# Fitting a nanobody to pterin-4-alpha-carbinolamine dehydratase

The surface this nanobody covers on pterin-4-alpha-carbinolamine dehydratase runs from a helix, through a short loop, onto beta strands. It offers hydrophobic side chains, charged neighbors and exposed backbone. The structures here are computed rather than measured, so read every effect on binding as a prediction.

Target sequence: MSTLNQAHCEACSAGAPQVSEAELPELLRQIPDWNIEVRDSVMQLEKVFLFKNFKFALAFTNAVGEIAEAEGHHPGLLTEWGKVTVTWWSHSIKGLHRNDFIMAARTDEVAAKAEGRK

Starting nanobody: EVQLVESGGGLVQPGGSLRLSCAASGRTFSKYAMAWFRQAPGQEREFVAGIDGGGDLTLYADSVRGRFTNSRDNSKNTLYLQMNSLRAEDTAVYYCAAARGGIGRGLFDDDGLDYWGQGTLVTVSS

The two are predicted to dock like this:
Amino acid sequence: MSTLNQAHCEACSAGAPQVSEAELPELLRQIPDWNIEVRDSVMQLEKVFLFKNFKFALAFTNAVGEIAEAEGHHPGLLTEWGKVTVTWWSHSIKGLHRNDFIMAARTDEVAAKAEGRK
Amino acid sequence: EVQLVESGGGLVQPGGSLRLSCAASGRTFSKYAMAWFRQAPGQEREFVAGIDGGGDLTLYADSVRGRFTNSRDNSKNTLYLQMNSLRAEDTAVYYCAAARGGIGRGLFDDDGLDYWGQGTLVTVSS
Repeated sequence: MSTLNQAHCEACSAGAPQVSEAELPELLRQIPDWNIEVRDSVMQLEKVFLFKNFKFALAFTNAVGEIAEAEGHHPGLLTEWGKVTVTWWSHSIKGLHRNDFIMAARTDEVAAKAEGRK
Repeated sequence: EVQLVESGGGLVQPGGSLRLSCAASGRTFSKYAMAWFRQAPGQEREFVAGIDGGGDLTLYADSVRGRFTNSRDNSKNTLYLQMNSLRAEDTAVYYCAAARGGIGRGLFDDDGLDYWGQGTLVTVSS
């Protein structure tokens, strides 16, 4: 089984199955501090990242946007002064695909290199 | 902070049913993901069931899936575990537990939950 932060996103059609309950414990262990939130009946992976100011928060936001473009899979990004909330889900299936966990792990790698974290 | 009190445990025959309740006090019950864990004598505490704050996502250990139903009533600050088709191996002290936020890694690990009840004993024997 490949490690999430080393994997690449795959195509996800509207008929693709969501990740199963059985897979969740292991997937979540690889992305500590990410939680599944349910909004409008859609499961989303979410994590809050804290920064010293808005400038660092915005720089992190852009770095996550760059990996999103590179993989062709896009998150919700809410940037506030000193805080970025990142959400991943797959619109095509209105829920969570393995790709979302892959991108969460990649987001953690971006965060580990980010300046100005609190 | 939230305080949790379980009730509804007791003695039941194999194949029988029980409904456990977990009364919560404190602020904003709906902001907590909730879980049931159980511990049999001489065993480690194990995950039984989990539920998100809104009650939209429920998860079960394989050993109980299809037999147990986890639900919550946020207007009454109460978590429920309906246990059907009980077996001897379900004998354990059952605990409810809470963590702030959604369902994450900590919901499945007994050291990842912030608040715990004192437990209620369920005994399944003929």

Residues are numbered sequentially along each chain, without an antibody numbering scheme. In the binder's CDR2, Asp56 rests on target Val38, Leu57 on target Met43, and Leu59 on target Glu21 and Leu24. Framework Arg65 forms a salt bridge with target Glu21. In CDR3, the backbones of Gly102 and Ile103 hydrogen-bond to target Glu37 and Ile36, respectively, while Arg105, Phe108 and Asp109 meet the target helix.

Each mutant is built on the best binder so far, the incumbent, and compared with it.

## 1. Leu57Val+Gly102Asn+Arg105Gln

Is the predicted effect of Leu57Val+Gly102Asn+Arg105Gln on affinity positive, negative, or null? Strongly negative, so the starting design stays. Binder Leu57 covers target Met43, Gly102 bonds to target Glu37, and Arg105 lies across target Leu28 and Arg29. The mutant has no reliable pose. Shorter side chains at 57 and 105 may lose reach, and asparagine may restrict the loop, but these effects cannot be separated.

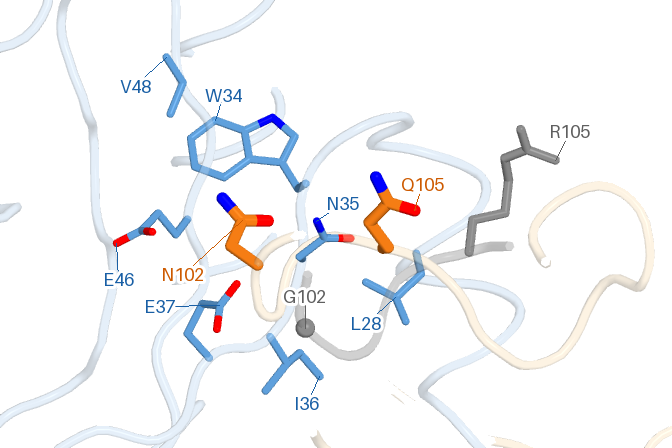
Arg105Gln and Gly102Asn overlaid on the earlier pose, with old side chains gray, new ones orange, and target residues, including Leu28, Ile36 and Glu37, blue. Throughout, dashed lines are the polar contacts of just the one model drawn; some don't hold up in repeat predictions, and the text doesn't count them.

## 2. Leu57Lys+Leu59His+Gly102Met+Asp109Asn

Should Leu57Lys+Leu59His+Gly102Met+Asp109Asn be considered a downgrade from the incumbent? Yes, a large predicted downgrade, with no dependable placement on the target. Two binder leucines that cover target Met43 and Leu24 become polar, Gly102 gains bulk, and Asp109 loses the charge that pairs with target Arg29. Any of these could be costly.

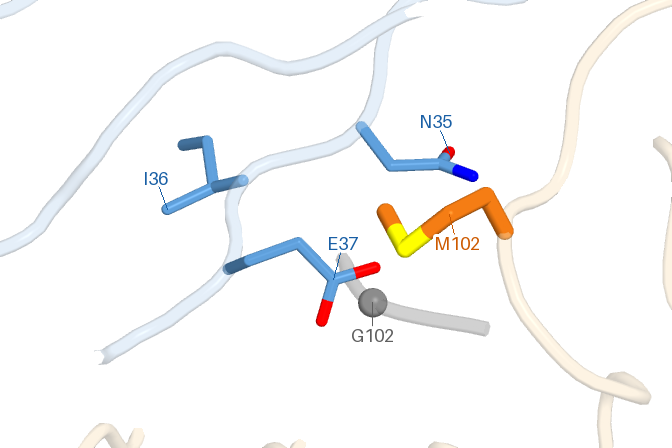
Gly102Met overlaid on the earlier pose, beside target Asn35, Ile36 and Glu37.

## 3. Asp56Asn+Leu59Ile+Gly102Asp+Asp109Tyr

What consequence does Asp56Asn+Leu59Ile+Gly102Asp+Asp109Tyr have for binding? Predicted binding becomes much weaker, and no clear pose emerges. Aspartate at binder position 102 would bring negative charge near target Glu37, while Tyr109 cannot keep the salt bridge to target Arg29. The CDR2 substitutions look milder, although they too alter contacting residues.

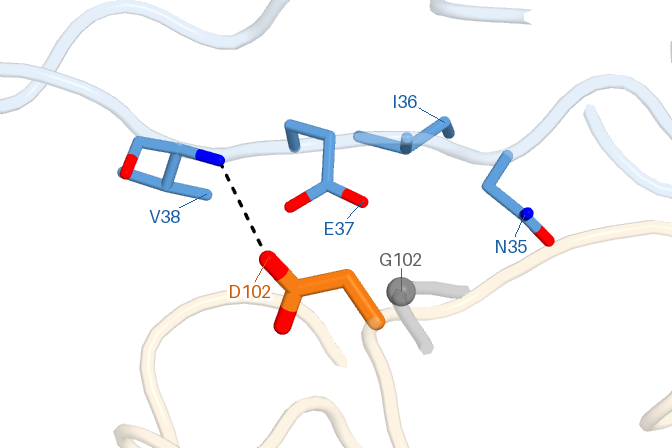
Gly102Asp with target Asn35, Ile36, Glu37 and Val38.

## 4. Gly106Arg

Would Gly106Arg help or hurt the interaction with the target? It is predicted to help greatly, and this mutant becomes the incumbent. Neither glycine nor arginine at this CDR3 position holds a steady target contact here. Elsewhere, binder Arg65 gains contact with target Ala22. Replacing a flexible glycine may steady the loop, but the contacts do not explain so large a gain.

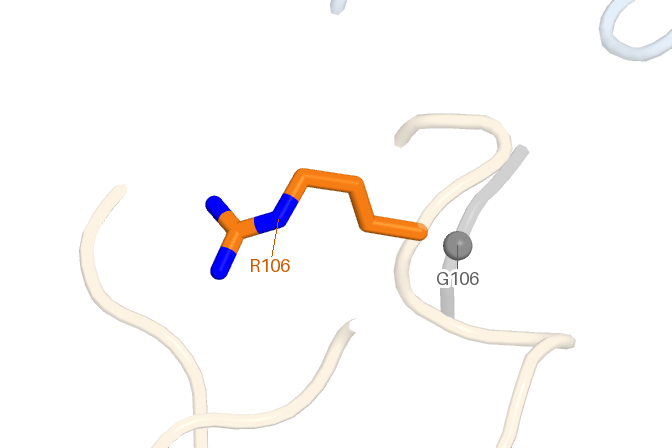
Gly106Arg, with no target residue near enough to draw.

## 5. Gly104Leu

Is the computed effect of Gly104Leu on affinity positive, negative, or null? Strongly negative. Binder Gly104 only grazes target Leu28, Trp34 and Asn35, yet with leucine there the nanobody finds no convincing pose. The loop probably passes too close to the target to fit a large side chain, or needs a backbone shape that glycine adopts easily.

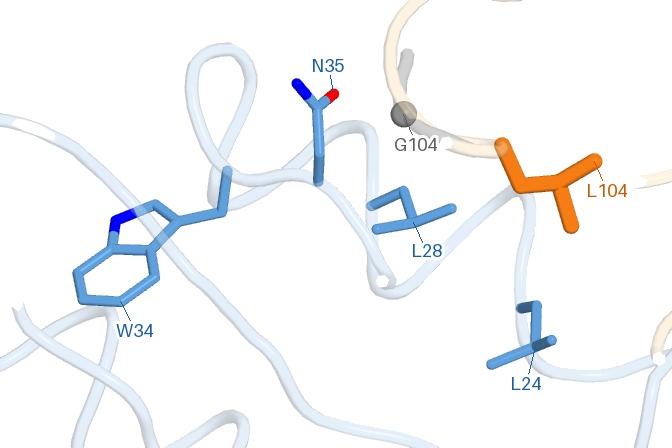
Gly104Leu overlaid on the earlier pose, among target Leu24, Leu28, Trp34 and Asn35.

## 6. Leu107Ser

Does Leu107Ser count as a downgrade? No, the prediction is essentially a lateral move, and the incumbent stays. Neither side chain at this CDR3 position makes lasting contact with the target, which may be why exchanging a hydrophobic residue for a small polar one matters so little.

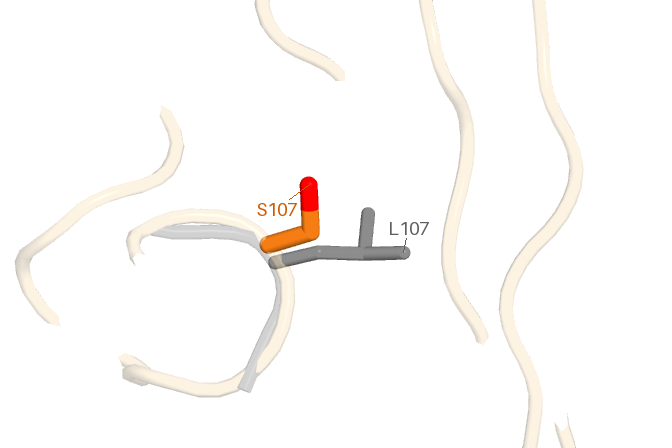
Leu107Ser, with no target residue within drawing range.

## 7. Ala33Val+Gly54Lys+Arg100Thr

What does Ala33Val+Gly54Lys+Arg100Thr do to binding? Predicted binding becomes weaker. In CDR2, Lys54 gains a hydrogen bond to the backbone of target Val38, while binder positions 33 and 100 have no steady target contact before or after. Binder Ile103 gains packing against target Ile36, but Leu57 leaves target Leu24 and Gly102 loses its bond to target Glu37. A new hydrogen bond does not guarantee a net gain.

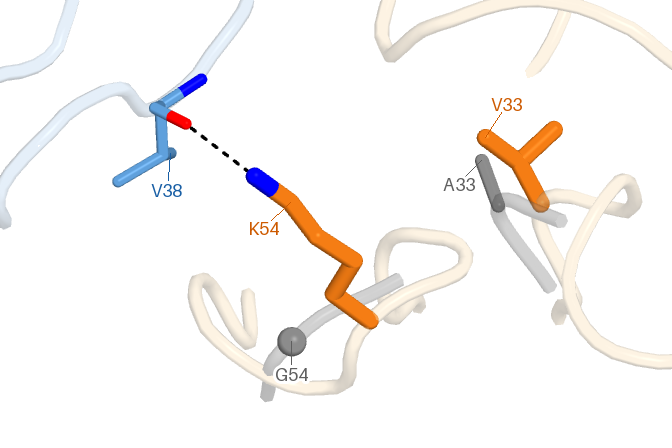
Gly54Lys and Ala33Val, with target Val38.

## 8. Ala33Val+Asp52Asn+Phe108Met

Would Ala33Val+Asp52Asn+Phe108Met help or hurt? It is predicted to help, and all three substitutions join the incumbent. Binder Phe108 lies against target Pro25 and Leu28, whereas Met108 meets Pro25 and Arg29, so its flexible chain may follow the helix better. Binder Val33 stays off the target, and position 52 still only brushes target Val38.

The gain comes despite lost contacts from binder Leu57, Leu59 and Gly102 to target Leu24, Glu21 and Glu37, respectively. This mutant alone cannot assign the credit.

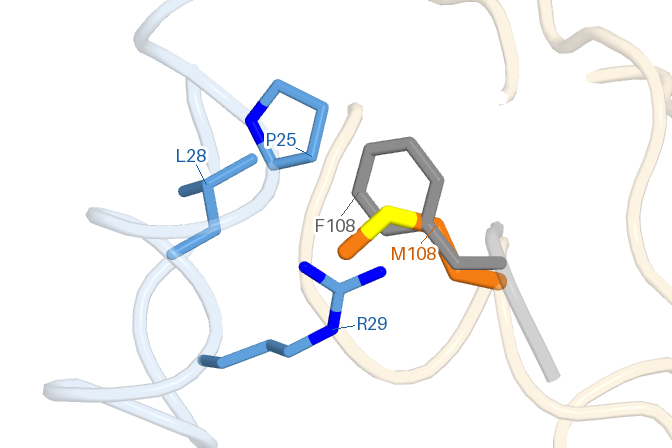
Phe108Met beside target Pro25, Leu28 and Arg29.

## 9. Leu57Phe+Leu59His+Gly104Trp

Is the expected effect of Leu57Phe+Leu59His+Gly104Trp on affinity positive, negative, or null? Strongly negative, with no trustworthy pose. In the incumbent, Leu57 covers target Ile36 and Met43, and Leu59 covers target Leu24. Rings may fit those sites poorly. Tryptophan at binder position 104 is a particular suspect, since leucine there is already damaging on its own.

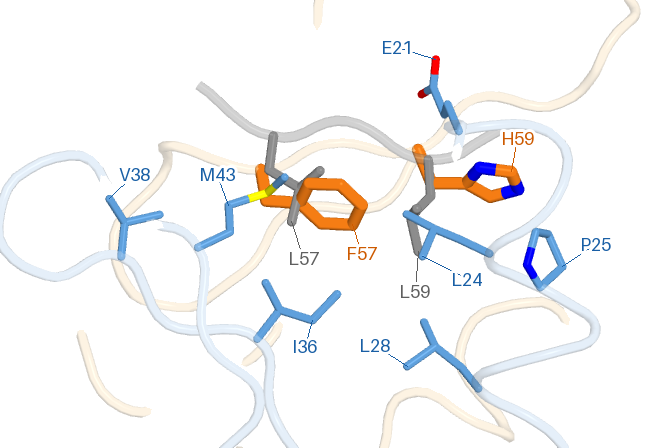
Leu57Phe and Leu59His, with target residues including Leu24, Ile36 and Met43.

## 10. Asp56Ser+Ile103Leu+Arg106Leu+Met108Phe

Should we regard Asp56Ser+Ile103Leu+Arg106Leu+Met108Phe as a downgrade? Yes, a large one in the prediction. The pose shifts: binder residue 103 trades its backbone pairing with target Ile36 for contact with target Leu28, and Phe108 sits on target Arg29 and Pro32. Binder position 56 still skims target Val38, and 106 still has no steady partner.

Binder Asn52 and Gly102 gain hydrogen bonds to the target backbone, but Tyr60, Arg65 and Arg105 lose contacts along the target helix. The mutant also removes two substitutions from earlier improvements, so blame may be shared.

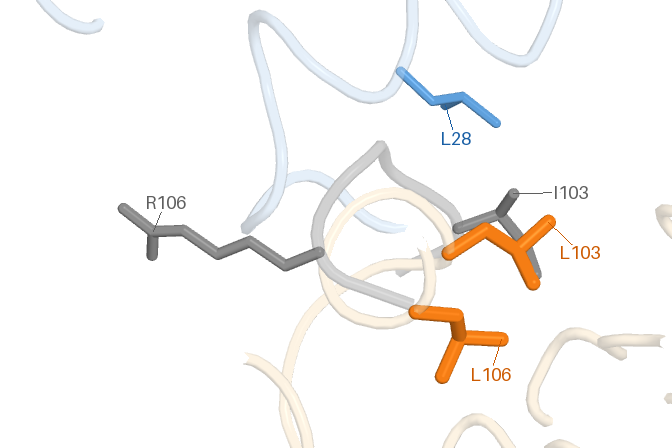
Ile103Leu and Arg106Leu with target Leu28, the old binder overlaid on the new pose.

## 11. Gly102Ala+Ile103Ala+Arg105Lys

What consequence does Gly102Ala+Ile103Ala+Arg105Lys have for binding? Modeled binding becomes weaker, in a different pose. Binder residue 103 loses its backbone pairing with target Ile36, and both alanines merely graze target Arg39. Binder residue 105 leaves target Arg29 and Pro32 to hydrogen-bond with target Glu37 and Val38. Side chains may therefore help decide where a loop's backbone pairs.

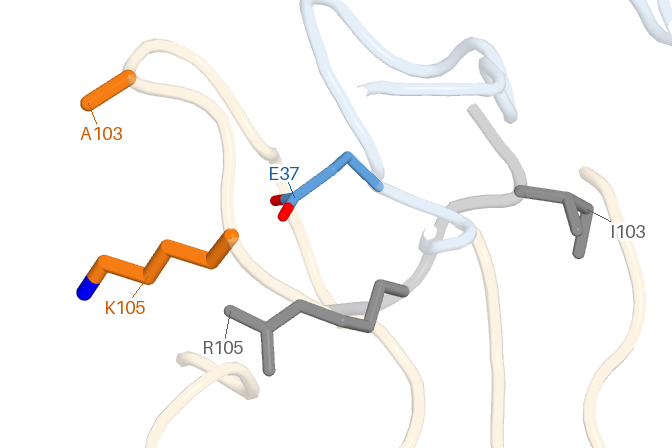
Arg105Lys and Ile103Ala with target Glu37, the old binder overlaid on the new pose.

## 12. Gly54Lys+Ala99Lys+Arg105Gly+Leu107Ser

Would Gly54Lys+Ala99Lys+Arg105Gly+Leu107Ser help or hurt the interaction? It is expected to help, and all four substitutions carry forward. Binder Arg105 lies on target Arg29 and Pro32, whereas Gly105 touches the surface only lightly. Its neighbor Arg106 now rests on target Pro32, pairs with that residue's backbone, and has a salt bridge to target Asp33. Glycine may give the loop the freedom to settle this way.

Binder Lys54 bonds to the backbone of target Val38, and Leu59 gains target Leu28, while Tyr60 and Arg65 lose their polar links to target Glu21. Binder Lys99 and Ser107 make no steady contact. No single substitution can claim the gain. Since Ala33Val and Gly54Lys each now appear in an improvement, Arg100Thr becomes a plausible culprit in mutant 7.

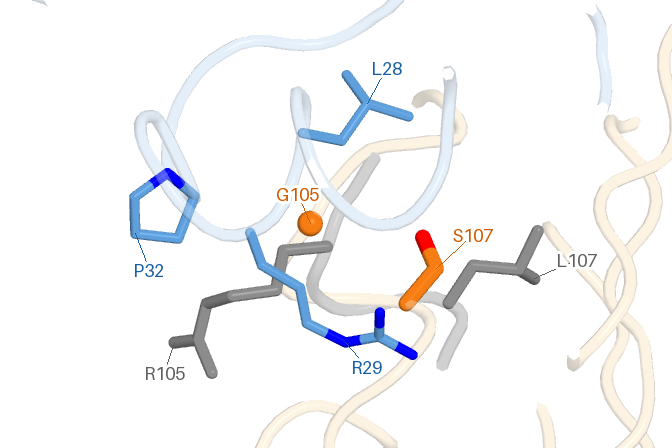
Arg105Gly and Leu107Ser, with target Leu28, Arg29 and Pro32.

## 13. Gly102Ser+Ile103Ser+Arg106Asp

Is the predicted effect of Gly102Ser+Ile103Ser+Arg106Asp on affinity positive, negative, or null? Strongly negative, and the pose becomes uncertain. Reversing the charge at binder position 106 would turn attraction to target Asp33 into repulsion. The serines also alter the stretch that pairs with target Ile36, so two neighboring anchors may suffer together.

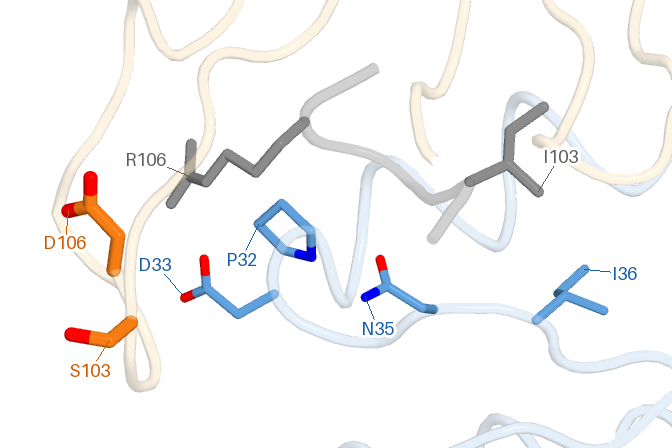
Arg106Asp and Ile103Ser overlaid on the earlier pose, near target Pro32, Asp33, Asn35 and Ile36.

## 14. Gly105Arg+Arg106Leu+Met108Glu+Leu113Tyr

Is Gly105Arg+Arg106Leu+Met108Glu+Leu113Tyr a downgrade from the incumbent? Yes, a steep predicted downgrade, without a settled pose. Binder Leu106 cannot form the salt bridge to target Asp33, and Glu108 puts charge where methionine covers target Pro25, although target Arg29 is nearby. Restoring bulk at 105 may also disturb the loop. Binder Leu113 has no steady target contact to lose.

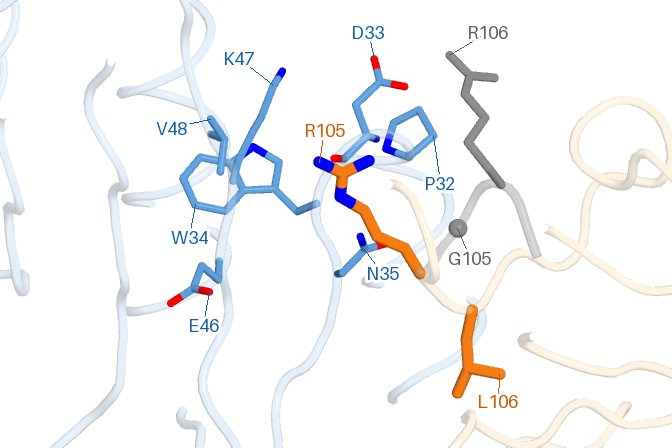
Gly105Arg and Arg106Leu overlaid on the earlier pose, with target residues including Pro32, Asp33 and Trp34.

## 15. Leu59Arg

What does Leu59Arg do to binding? Predicted binding becomes much weaker, and the nanobody cannot be placed reliably. Binder Leu59 sits against target Leu24 and Leu28. Arginine would bring a long, charged side chain onto that hydrophobic patch, probably spoiling the fit and paying a price for shedding water.

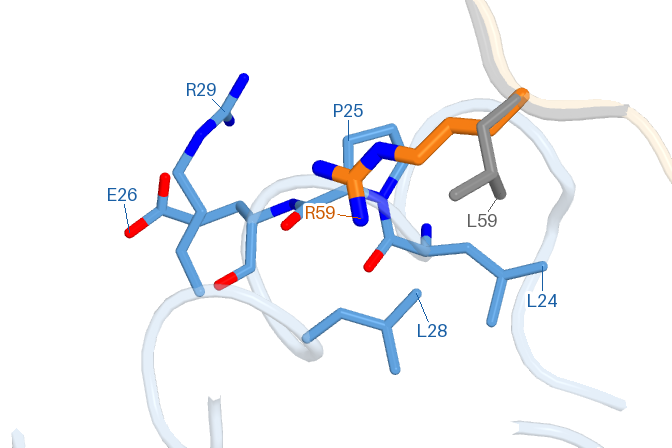
Leu59Arg overlaid on the earlier pose, with target residues including Leu24, Pro25 and Leu28.

## 16. Met108Phe

Would Met108Phe alone help or hurt? It is predicted to hurt badly. The ring contacts target Pro25 and Leu28 instead of Pro25 and Arg29. Binder Leu59 loses target Leu28, and Arg106 loses its backbone bond to target Pro32. New contacts from binder Leu59, Tyr60 and Arg65 to target Glu21 do not compensate. The rigid ring seems to displace its neighbors, which supports a role for methionine in mutant 8.

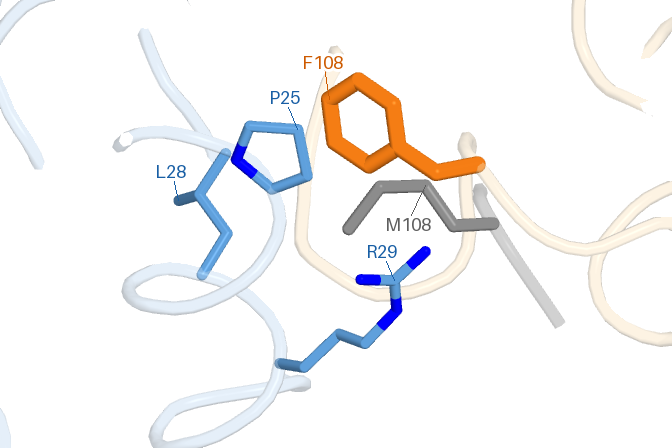
Met108Phe beside target Pro25, Leu28 and Arg29.

## 17. Lys54Ser+Leu57Phe+Met108Phe

Is the modeled effect of Lys54Ser+Leu57Phe+Met108Phe on affinity positive, negative, or null? Strongly negative. Binder Ser54 loses the bond to target Val38, while Phe57 keeps leucine's partners, target Ile36, Val38 and Met43. Binder Leu59 again loses target Leu28, and Arg106 its bond to target Pro32, although Arg65 regains its salt bridge with target Glu21. Met108Phe could account for the decline, leaving the other two substitutions hard to judge.

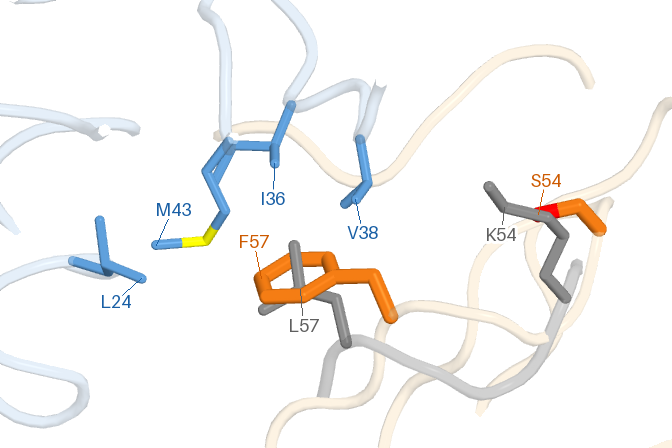
Leu57Phe and Lys54Ser, with target Leu24, Ile36, Val38 and Met43.

## What this target wants from a binder

The best design is mutant 12, predicted to bind far better than the start. In total it carries Ala33Val+Asp52Asn+Gly54Lys+Ala99Lys+Arg105Gly+Gly106Arg+Leu107Ser+Phe108Met.

Final nanobody: EVQLVESGGGLVQPGGSLRLSCAASGRTFSKYVMAWFRQAPGQEREFVAGINGKGDLTLYADSVRGRFTNSRDNSKNTLYLQMNSLRAEDTAVYYCAAKRGGIGGRSMDDDGLDYWGQGTLVTVSS

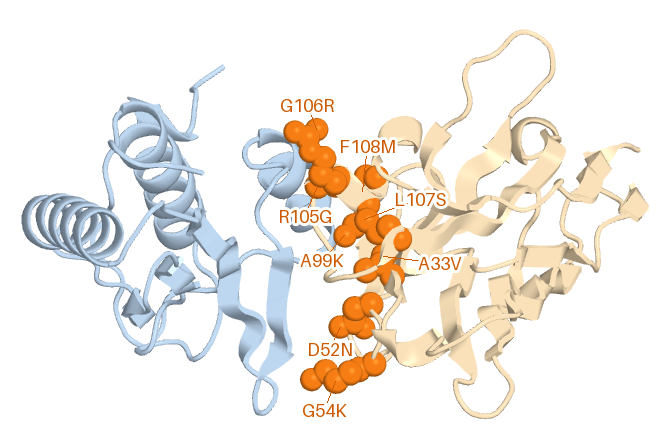
The whole final complex, with the target pale blue, the binder pale orange, and side chains that differ from the start as orange spheres.

Against the target helix, the predictions favor nonaromatic hydrophobic side chains: binder Leu59 on target Leu24 and Leu28, and Met108 on target Pro25 and Arg29. They also favor arginine at binder position 106, which in the final design meets target Pro32 and Asp33. Single substitutions support all three choices.

Along the strands, the favored design pairs the backbone of binder Ile103 with target Ile36, sets hydrophobic Leu57 on target Ile36, Val38 and Met43, and reaches the backbone of target Val38 with the long Lys54. These preferences are less certain, because they come from combined substitutions.

The predictions also favor glycines in CDR3, most clearly at 104. Every replacement of Gly102 belongs to a poorer mutant and Gly105 to a better one, though always alongside other changes. They argue against bulk at binder position 104, arginine at 59, phenylalanine at 108, and gaining contacts with target Glu21 at the expense of those with target Leu28 and Pro32.